Minibinder changes against a Herpetosiphon antioxidant domain protein

The target was the alkyl hydroperoxide reductase subunit C/thiol specific antioxidant domain-containing protein from Herpetosiphon.

Target sequence: MQGQIVERNLMVVDETDHPVDLLQRYQQRSLLLMLMRHVGCGLCRQQLYRLREYQQRFHHAHCEIAVIIMGDAKMAHGFRQLNRLPFPVYSDPKQHVYEAFEIGQGSLWTVAGPHVLARQMLLAFKGIPSSVNLTAESIRRLGGIVLLNPQAEISFHHVANPIYRYPTWDEVLTYVEPPLQRAA

Starting binder, the first reference: MSPELEFLIRFAEFILRLAERTGAGDERLRRRLIRAEETAIENFSEDEAFAFADALQNFVSNVMYELRKQ

This is the structural model for those sequences.
């Protein structure tokens, strides 16, 4: 998907239950989208907490951050508050943004295989437990990272498969394009 | 029965025995895991296998989190 220009609307819901087109809201801006696996995923929240620590680095690179969850607007608001996130959380309950960016579904092995369970055990022992998910479709959906440049071109695309596999945020930052200067 | 489901069943046995030996684990999550396992075995449905996996991951996580405090 890297190098593709997003030409369709990306409709989500904000924390106050209002529809938002992500392309319009962030037009002419670099945007980092973090598409969460379900909100109970401790491995995914660990990566999110690392992103929280990088917020100023992305700000200085002129890149906005937005988080996508599969729950409703009330869940998005609670998720942002509970995790003390300094960036907005949007709701995509029908997973349309996930499908648009080919953030696919995992097999039983990729979401709950021995290497996943081992990492989840260790993480819970370190104080970041996983919790209950409400639907089988939510359990299957993988997480991912999408970086859009100011022209809505995908400059970085990552699917977390297995569910613990994420790049470092230092690596992701290398794909953030400088802001547009006045016409050359 | 799929190899993935067989693995999850064996792992559920492991974590249930660990929980019993250590006294760790929330009883509601234990019962949910047992019911989800039974349902997945009886119905052979992919959706029920994922629900079992979710119940297992939650109980495993809960047991490990409680053991952290011991």
């Amino acid at each position: 998907m890297q190098g593709q220009i997003v030409e369709r609307n990306l409709m989500v819901v904000d924390e106050t239950d209002h529809p938002v087109d992500l392309l319009q809201r962030y037009q002419q801006r670099s945007l980092l989208l973090m598409l969460m696996r379900h909100v109970g995923c401790g491995l995914c929240r660990q990566q999110l907490y690392r992103l929280r620590e990088y917020q100023q680095r992305f700000h200085h690179a002129h890149c906005e951050i937005a988080v996508i969850i599969m729950g409703d607007a009330k869940m998005a608001h609670g998720f942002r508050q509970l995790n003390r996130l300094p960036f907005p959380v949007y709701s995509d309950p029908k997973q349309h943004v996930y499908e648009a960016f080919e953030i696919g579904q995992g097999s039983l092995w990729t979401v709950a295989g021995p290497h996943v369970l081992a990492r989840q055990m260790l993480l819970a022992f370190k104080g970041i437990p996983s919790s209950v998910n409400l639907t089988a479709e939510s359990i299957r959906r993988l997480g991912g990272i999408v970086l859009l440049n100011p022209q809505a071109e995908i400059s970085f695309h990552h699917v977390a498969n297995p569910i613990y596999r994420y790049p470092t945020w230092d690596e992701v930052l290398t794909y953030v394009e400088p802001p547009l200067q006045r016409a050359a | 029965m799929s190899p993935e489901l067989e693995f999850l069943i064996r792992f559920a046995e492991f974590i249930l025995r660990l929980a019993e030996r250590t006294g760790a684990g929330d009883e509601r999550l234990r019962r949910r895991l047992i019911r989800a396992e039974e349902t997945a075995i009886e119905n052979f449905s992919e959706d029920e296998a994922f629900a079992f996996a979710d119940a297992l991951q939650n109980f495993v996580s809960n047991v490990m989190y409680e053991l952290r405090k011991q």

All structures and binding effects were computed, not measured.

Step 1. F11W enlarged the binder's Phe11, which lay in helix 1 against target Leu117 and Met121. Against the reference, the variant lost heavily on predicted affinity. It could not be placed reliably on the target. The larger indole may not have fitted where a phenyl ring had.

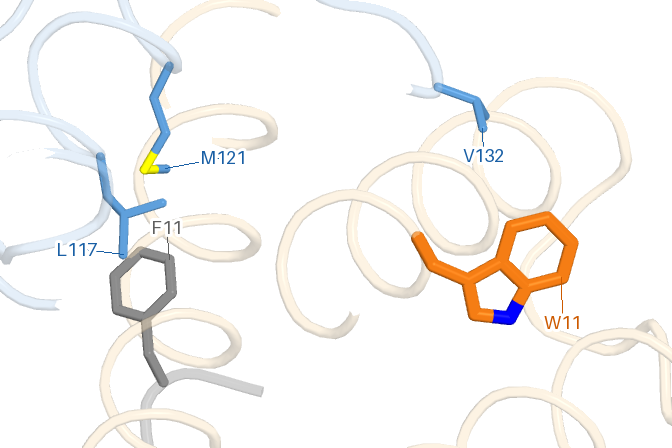
F11W overlaid on the reference pose, with the old side chain gray, the new one orange, and target Leu117, Met121 and Val132 blue. Throughout, dashed lines are the polar contacts of just the one model drawn; the text counts only contacts that most of the models share.

Step 2. S61V and M64R changed binder helix 3. Ser61 had touched target Pro129 and hydrogen-bonded to the Ser130 backbone, while Met64 had rested on target Met121, Ala124 and Phe125. In this variant, modelled binding was far weaker than in the reference. No dependable pose emerged. Losing the hydroxyl or bringing charge onto a nonpolar patch could each have been responsible.

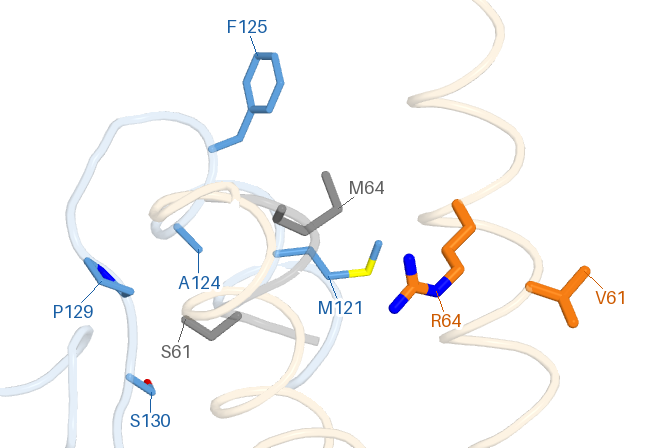
S61V and M64R on the reference pose, with target Met121, Ala124, Phe125, Pro129 and Ser130.

Step 3. F7L replaced the helix 1 ring that contacted target Trp109, Pro114 and Leu117. With this change included, the binder was expected to fall far short of the reference. Its placement was uncertain. Leucine is also hydrophobic, but probably could not cover this patch as a broad aromatic face did.

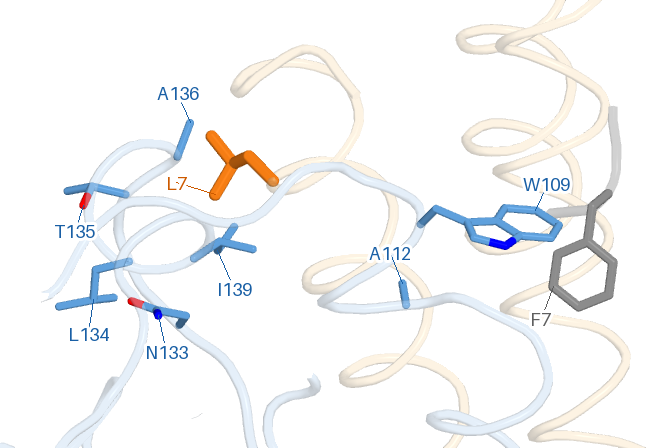
F7L on the reference pose, with target residues including Trp109, Ala112 and Leu134.

Step 4. A53D altered the binder's Ala53 in helix 3, which had only grazed target Leu108 and Ala112. Against the reference, the variant lost by a wide margin on computed affinity. No clear binding mode was found. A carboxylate in this nonpolar spot would likely shed water without gaining a polar partner.

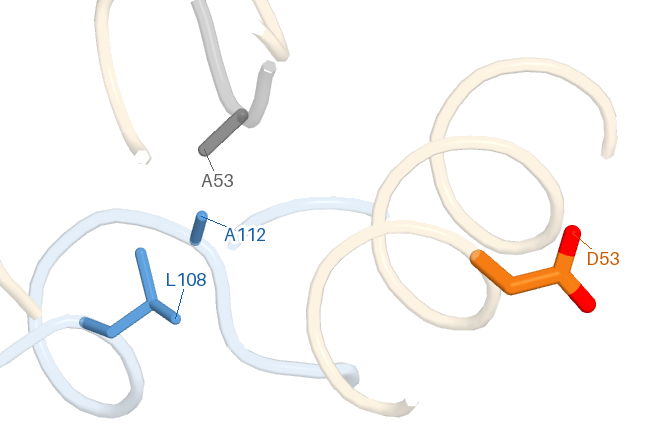
A53D on the reference pose, with target Leu108 and Ala112.

Step 5. F7I again changed the binder residue lying against target Trp109, Pro114 and Leu117. In the F7I variant, the predicted association was much weaker than in the reference. Its contacts could not be assigned. Isoleucine fared like leucine, suggesting that the ring's size or flatness mattered beyond hydrophobicity.

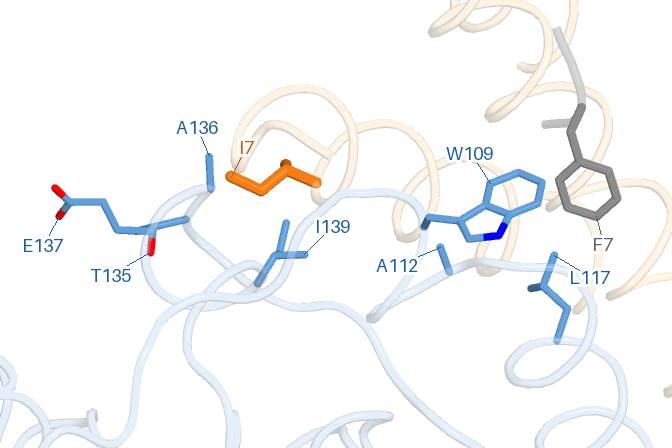
F7I on the reference pose, with target residues including Trp109, Ala112 and Leu117.

Step 6. D54K reversed the charge of the binder's Asp54, a helix 3 residue touching target Ile139. As long as it carried D54K, the binder was predicted to trail the reference badly. The pose was unreliable, though a long, charged side chain may have been hard to accommodate beside that isoleucine.

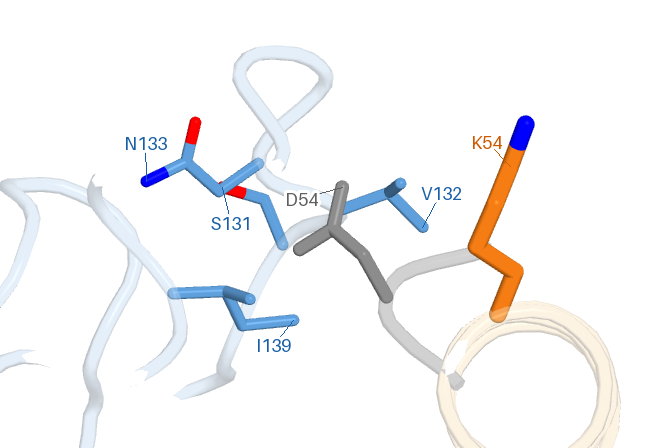
D54K with target Ser131, Val132, Asn133 and Ile139.

Step 7. F11R put arginine where the binder's Phe11 met target Leu117 and Met121. Against the reference, this variant suffered a large loss in predicted affinity. It had no trustworthy pose. These greasy target side chains presumably offered nothing to offset burying a charge.

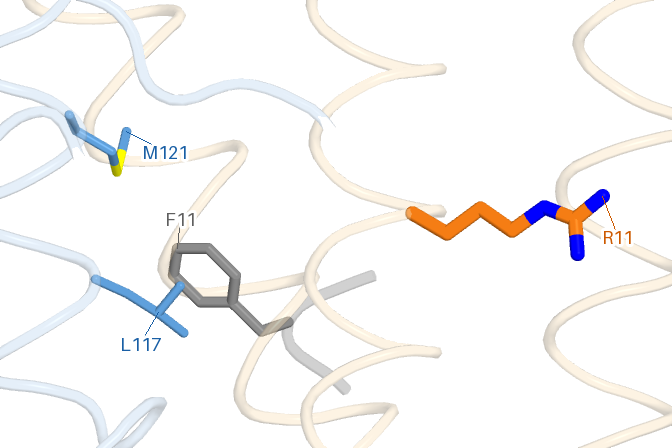
F11R on the reference pose, with target Leu117 and Met121.

Step 8. D54L and S61M made two helix 3 positions hydrophobic. Asp54 had touched target Ile139, and Ser61 had met target Pro129 and bonded to the Ser130 backbone. In this variant, computed binding was far weaker than in the reference. Leu54 contacted target Leu134 and Ile139, while Met61 reached target Gln120, Ala124 and Ser130 without the hydrogen bond. Binder Arg68 gained target Lys126, and binder Gln57 lost target Ala112. The missing bond or the extra bulk may have outweighed the new contacts, but neither change was tested alone.

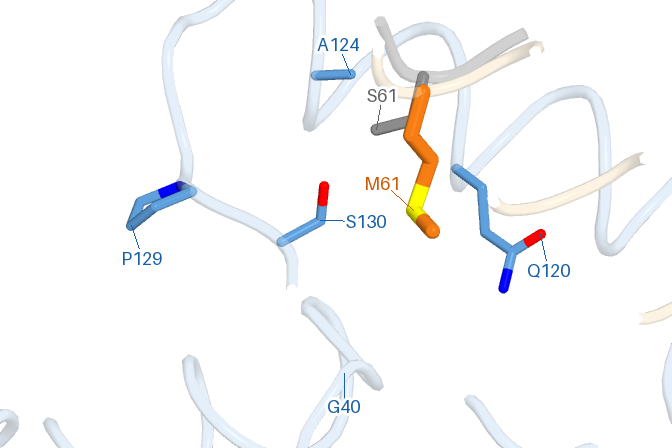
S61M with target Gly40, Gln120, Ala124, Pro129 and Ser130.

Step 9. E4P and R68G altered opposite ends of the binder. Glu4 in helix 1 had leaned on target Leu108 and Trp109. Arg68 in helix 3 had touched target Phe125 and Gly127, hydrogen-bonding to the Phe125 backbone. With both included, the binder was expected to track the reference closely, and the pair was not kept. Pro4 retained both target partners, Gly68 only brushed target Phe125, and binder Leu67 settled against that ring, perhaps making up for the arginine.

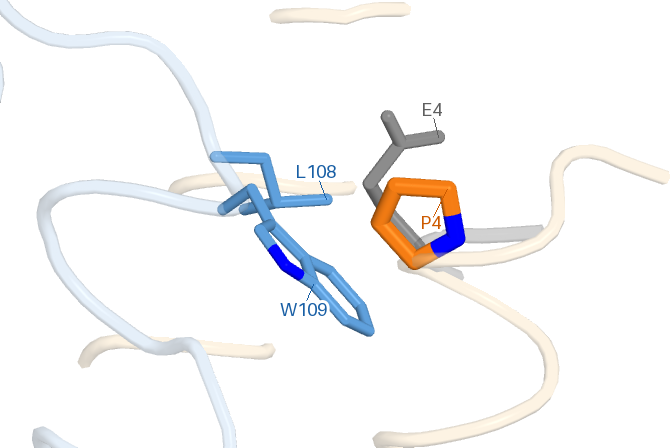
E4P with target Leu108 and Trp109.

Step 10. R68S shortened the binder arginine that engaged target Phe125 and Gly127. Against the reference, the variant lost heavily on modelled affinity. No reliable placement was obtained. Loss of the arginine's contacts could not fully explain this, since glycine had been tolerated here alongside E4P.

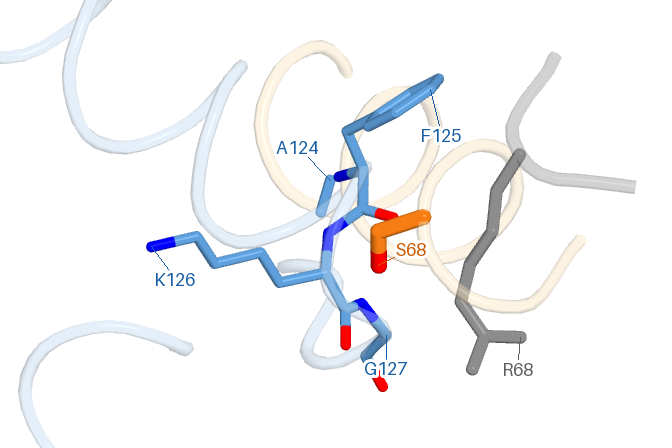
R68S on the reference pose, with target Ala124, Phe125, Lys126 and Gly127.

Step 11. D54Q and L56M changed binder helix 3, where Asp54 touched target Ile139 and Leu56 had no consistent target partner. In this variant, the predicted interaction was much weaker than in the reference. The complex was poorly defined. A longer residue at position 54 may again have caused crowding, although an effect of Met56 could not be excluded.

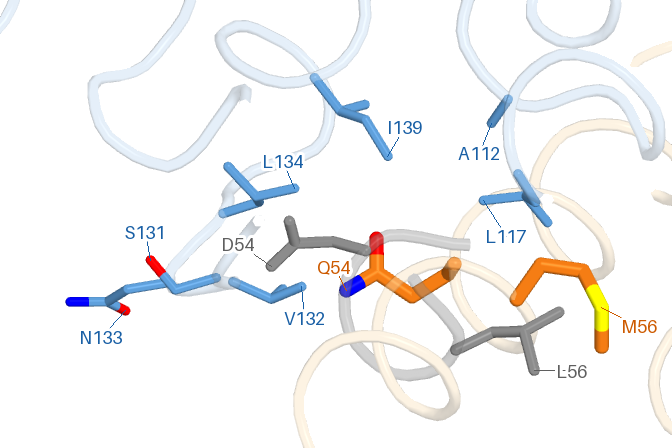
D54Q and L56M with target residues including Val132, Leu134 and Ile139.

Step 12. D54G removed the binder side chain next to target Ile139. With D54G included, the binder was predicted to outbind the reference, and it became the new reference. Gly54 lightly touched target Val132, Leu134 and Ile139. Binder Leu67 picked up target Phe125, while binder Gln57 lost target Ala112. Since variants with lysine, leucine or glutamine here had all fared poorly, the likeliest reading was that the target loop needed room.

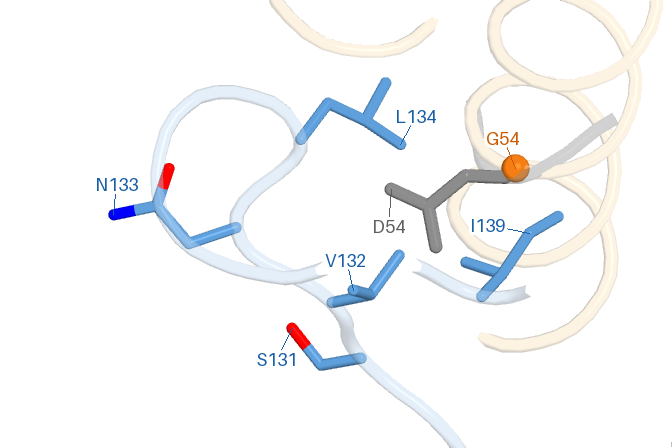
D54G with target Ser131, Val132, Asn133, Leu134 and Ile139.

Step 13. M64I, made on the D54G reference, replaced the helix 3 methionine lying across target Met121, Ala124 and Phe125. Against the reference, the variant lost on predicted affinity. Ile64 kept those partners and binder Leu8 gained target Ala112, but binder Phe7 and Leu67 lost target Gly113 and Phe125, respectively. The stiffer, β-branched side chain may have shifted how the helices sat.

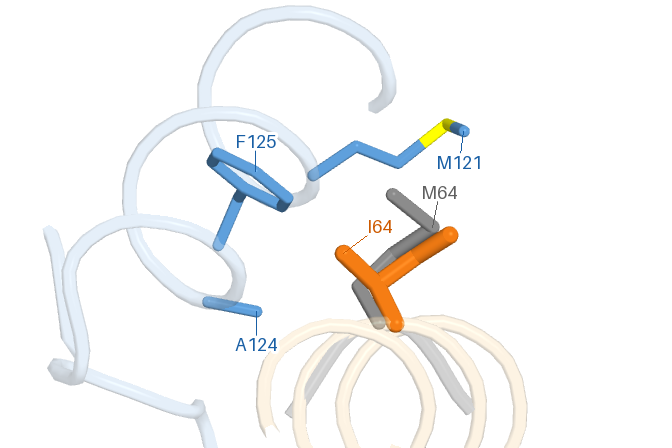
M64I with target Met121, Ala124 and Phe125.

Step 14. F7W enlarged the binder ring that now contacted target Trp109, Gly113, Pro114 and Leu117. In the F7W variant, modelled binding was weaker than in the reference. Trp7 held all but Gly113. Binder Gln57 regained target Ala112, but binder Glu4, Ser61 and Leu67 parted from target Leu108, Pro129 and Phe125, respectively. An aromatic ring seemed to preserve the local fit, while its extra bulk probably disturbed contacts farther away.

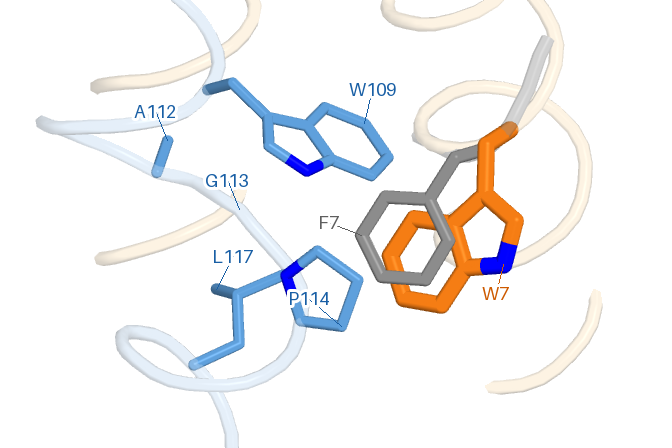
F7W with target Trp109, Ala112, Gly113, Pro114 and Leu117.

Step 15. I15F and N58G were made together. Ile15 in binder helix 1 had skimmed target Met121, while Asn58 in helix 3 had touched target Ser131 and hydrogen-bonded to the Val132 backbone. With both included, the binder was expected to outbind the reference, and both were carried forward. Phe15 still only skimmed Met121, and Gly58 made glancing contact with target Ser130, Ser131 and Val132. Binder Leu8, Leu29 and Ala51 gained target Ala112, Val132 and Leu134, respectively, while binder Phe7, Phe11 and Met64 lost target Gly113, Met121 and Ala124. A closer approach to the loop may have repaid the lost hydrogen bond, but neither change could be credited alone.

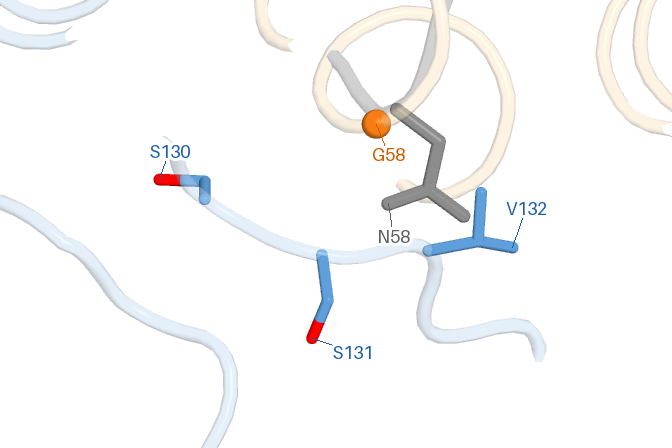
N58G with target Ser130, Ser131 and Val132.

Step 16. E4P and L8F changed helix 1 of the new reference, where Glu4 touched target Leu108 and Trp109, and Leu8 touched target Leu108 and Ala112. Against the reference, the variant lost on computed affinity. Both positions kept their partners, but binder Ala51 lost target Leu134 and binder Ser61 lost target Pro129. The larger Phe8 may have tilted the binder away from the loop, though proline, tolerated earlier in a different pair, could have contributed.

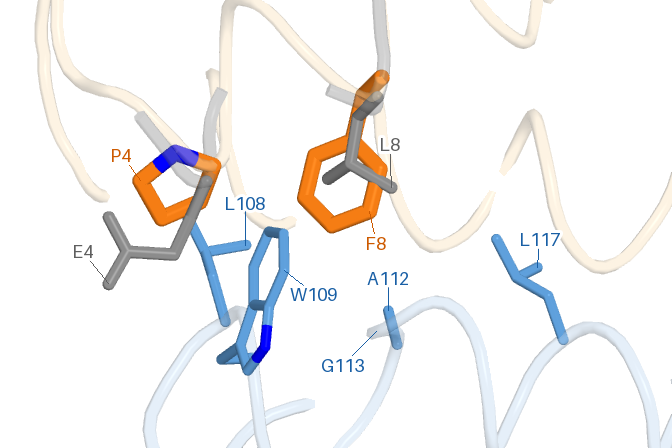
L8F and E4P with target Leu108, Trp109, Ala112, Gly113 and Leu117.

The best design came from step 15. It carried I15F, D54G and N58G and was predicted to bind far better than the start.

Final binder: MSPELEFLIRFAEFFLRLAERTGAGDERLRRRLIRAEETAIENFSEDEAFAFAGALQGFVSNVMYELRKQ

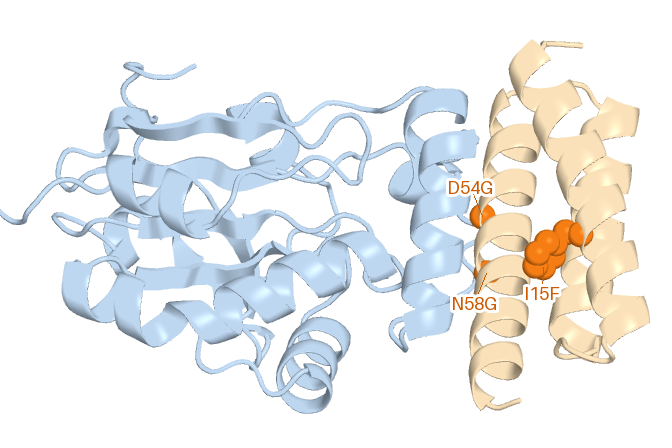
The final complex, with the target pale blue, the binder pale orange, and I15F, D54G and N58G as orange spheres.

The predictions favored a hydrophobic helix 1 face against the target's Leu108, Trp109, Pro114 and Leu117, with phenylalanine at binder positions 7 and 11 and leucine at 8. On helix 3 they favored small residues facing the target loop from Ser130 to Leu134: glycine at 54 and, together with Phe15, glycine at 58. Flexible binder Met64 suited target Met121 and Phe125.

The modelled interface also retained hydrogen bonds from binder Gln57, Ser61 and Arg68 to the target backbone at Val111, Ser130 and Phe125. Binder Phe50 covered a patch including target Leu108, Val111 and Ile139, and binder Glu46 and Asp47 formed salt bridges with target Arg140. Of these binder residues, only Ser61 and Arg68 were varied.

The predictions disfavored arginine or tryptophan at binder position 11, aliphatic residues or a larger ring at 7, an acid at 53, longer side chains at 54, isoleucine at 64 and serine at 68. Replacing Ser61 with a nonpolar residue also looked unfavorable, though it was only tried alongside other changes.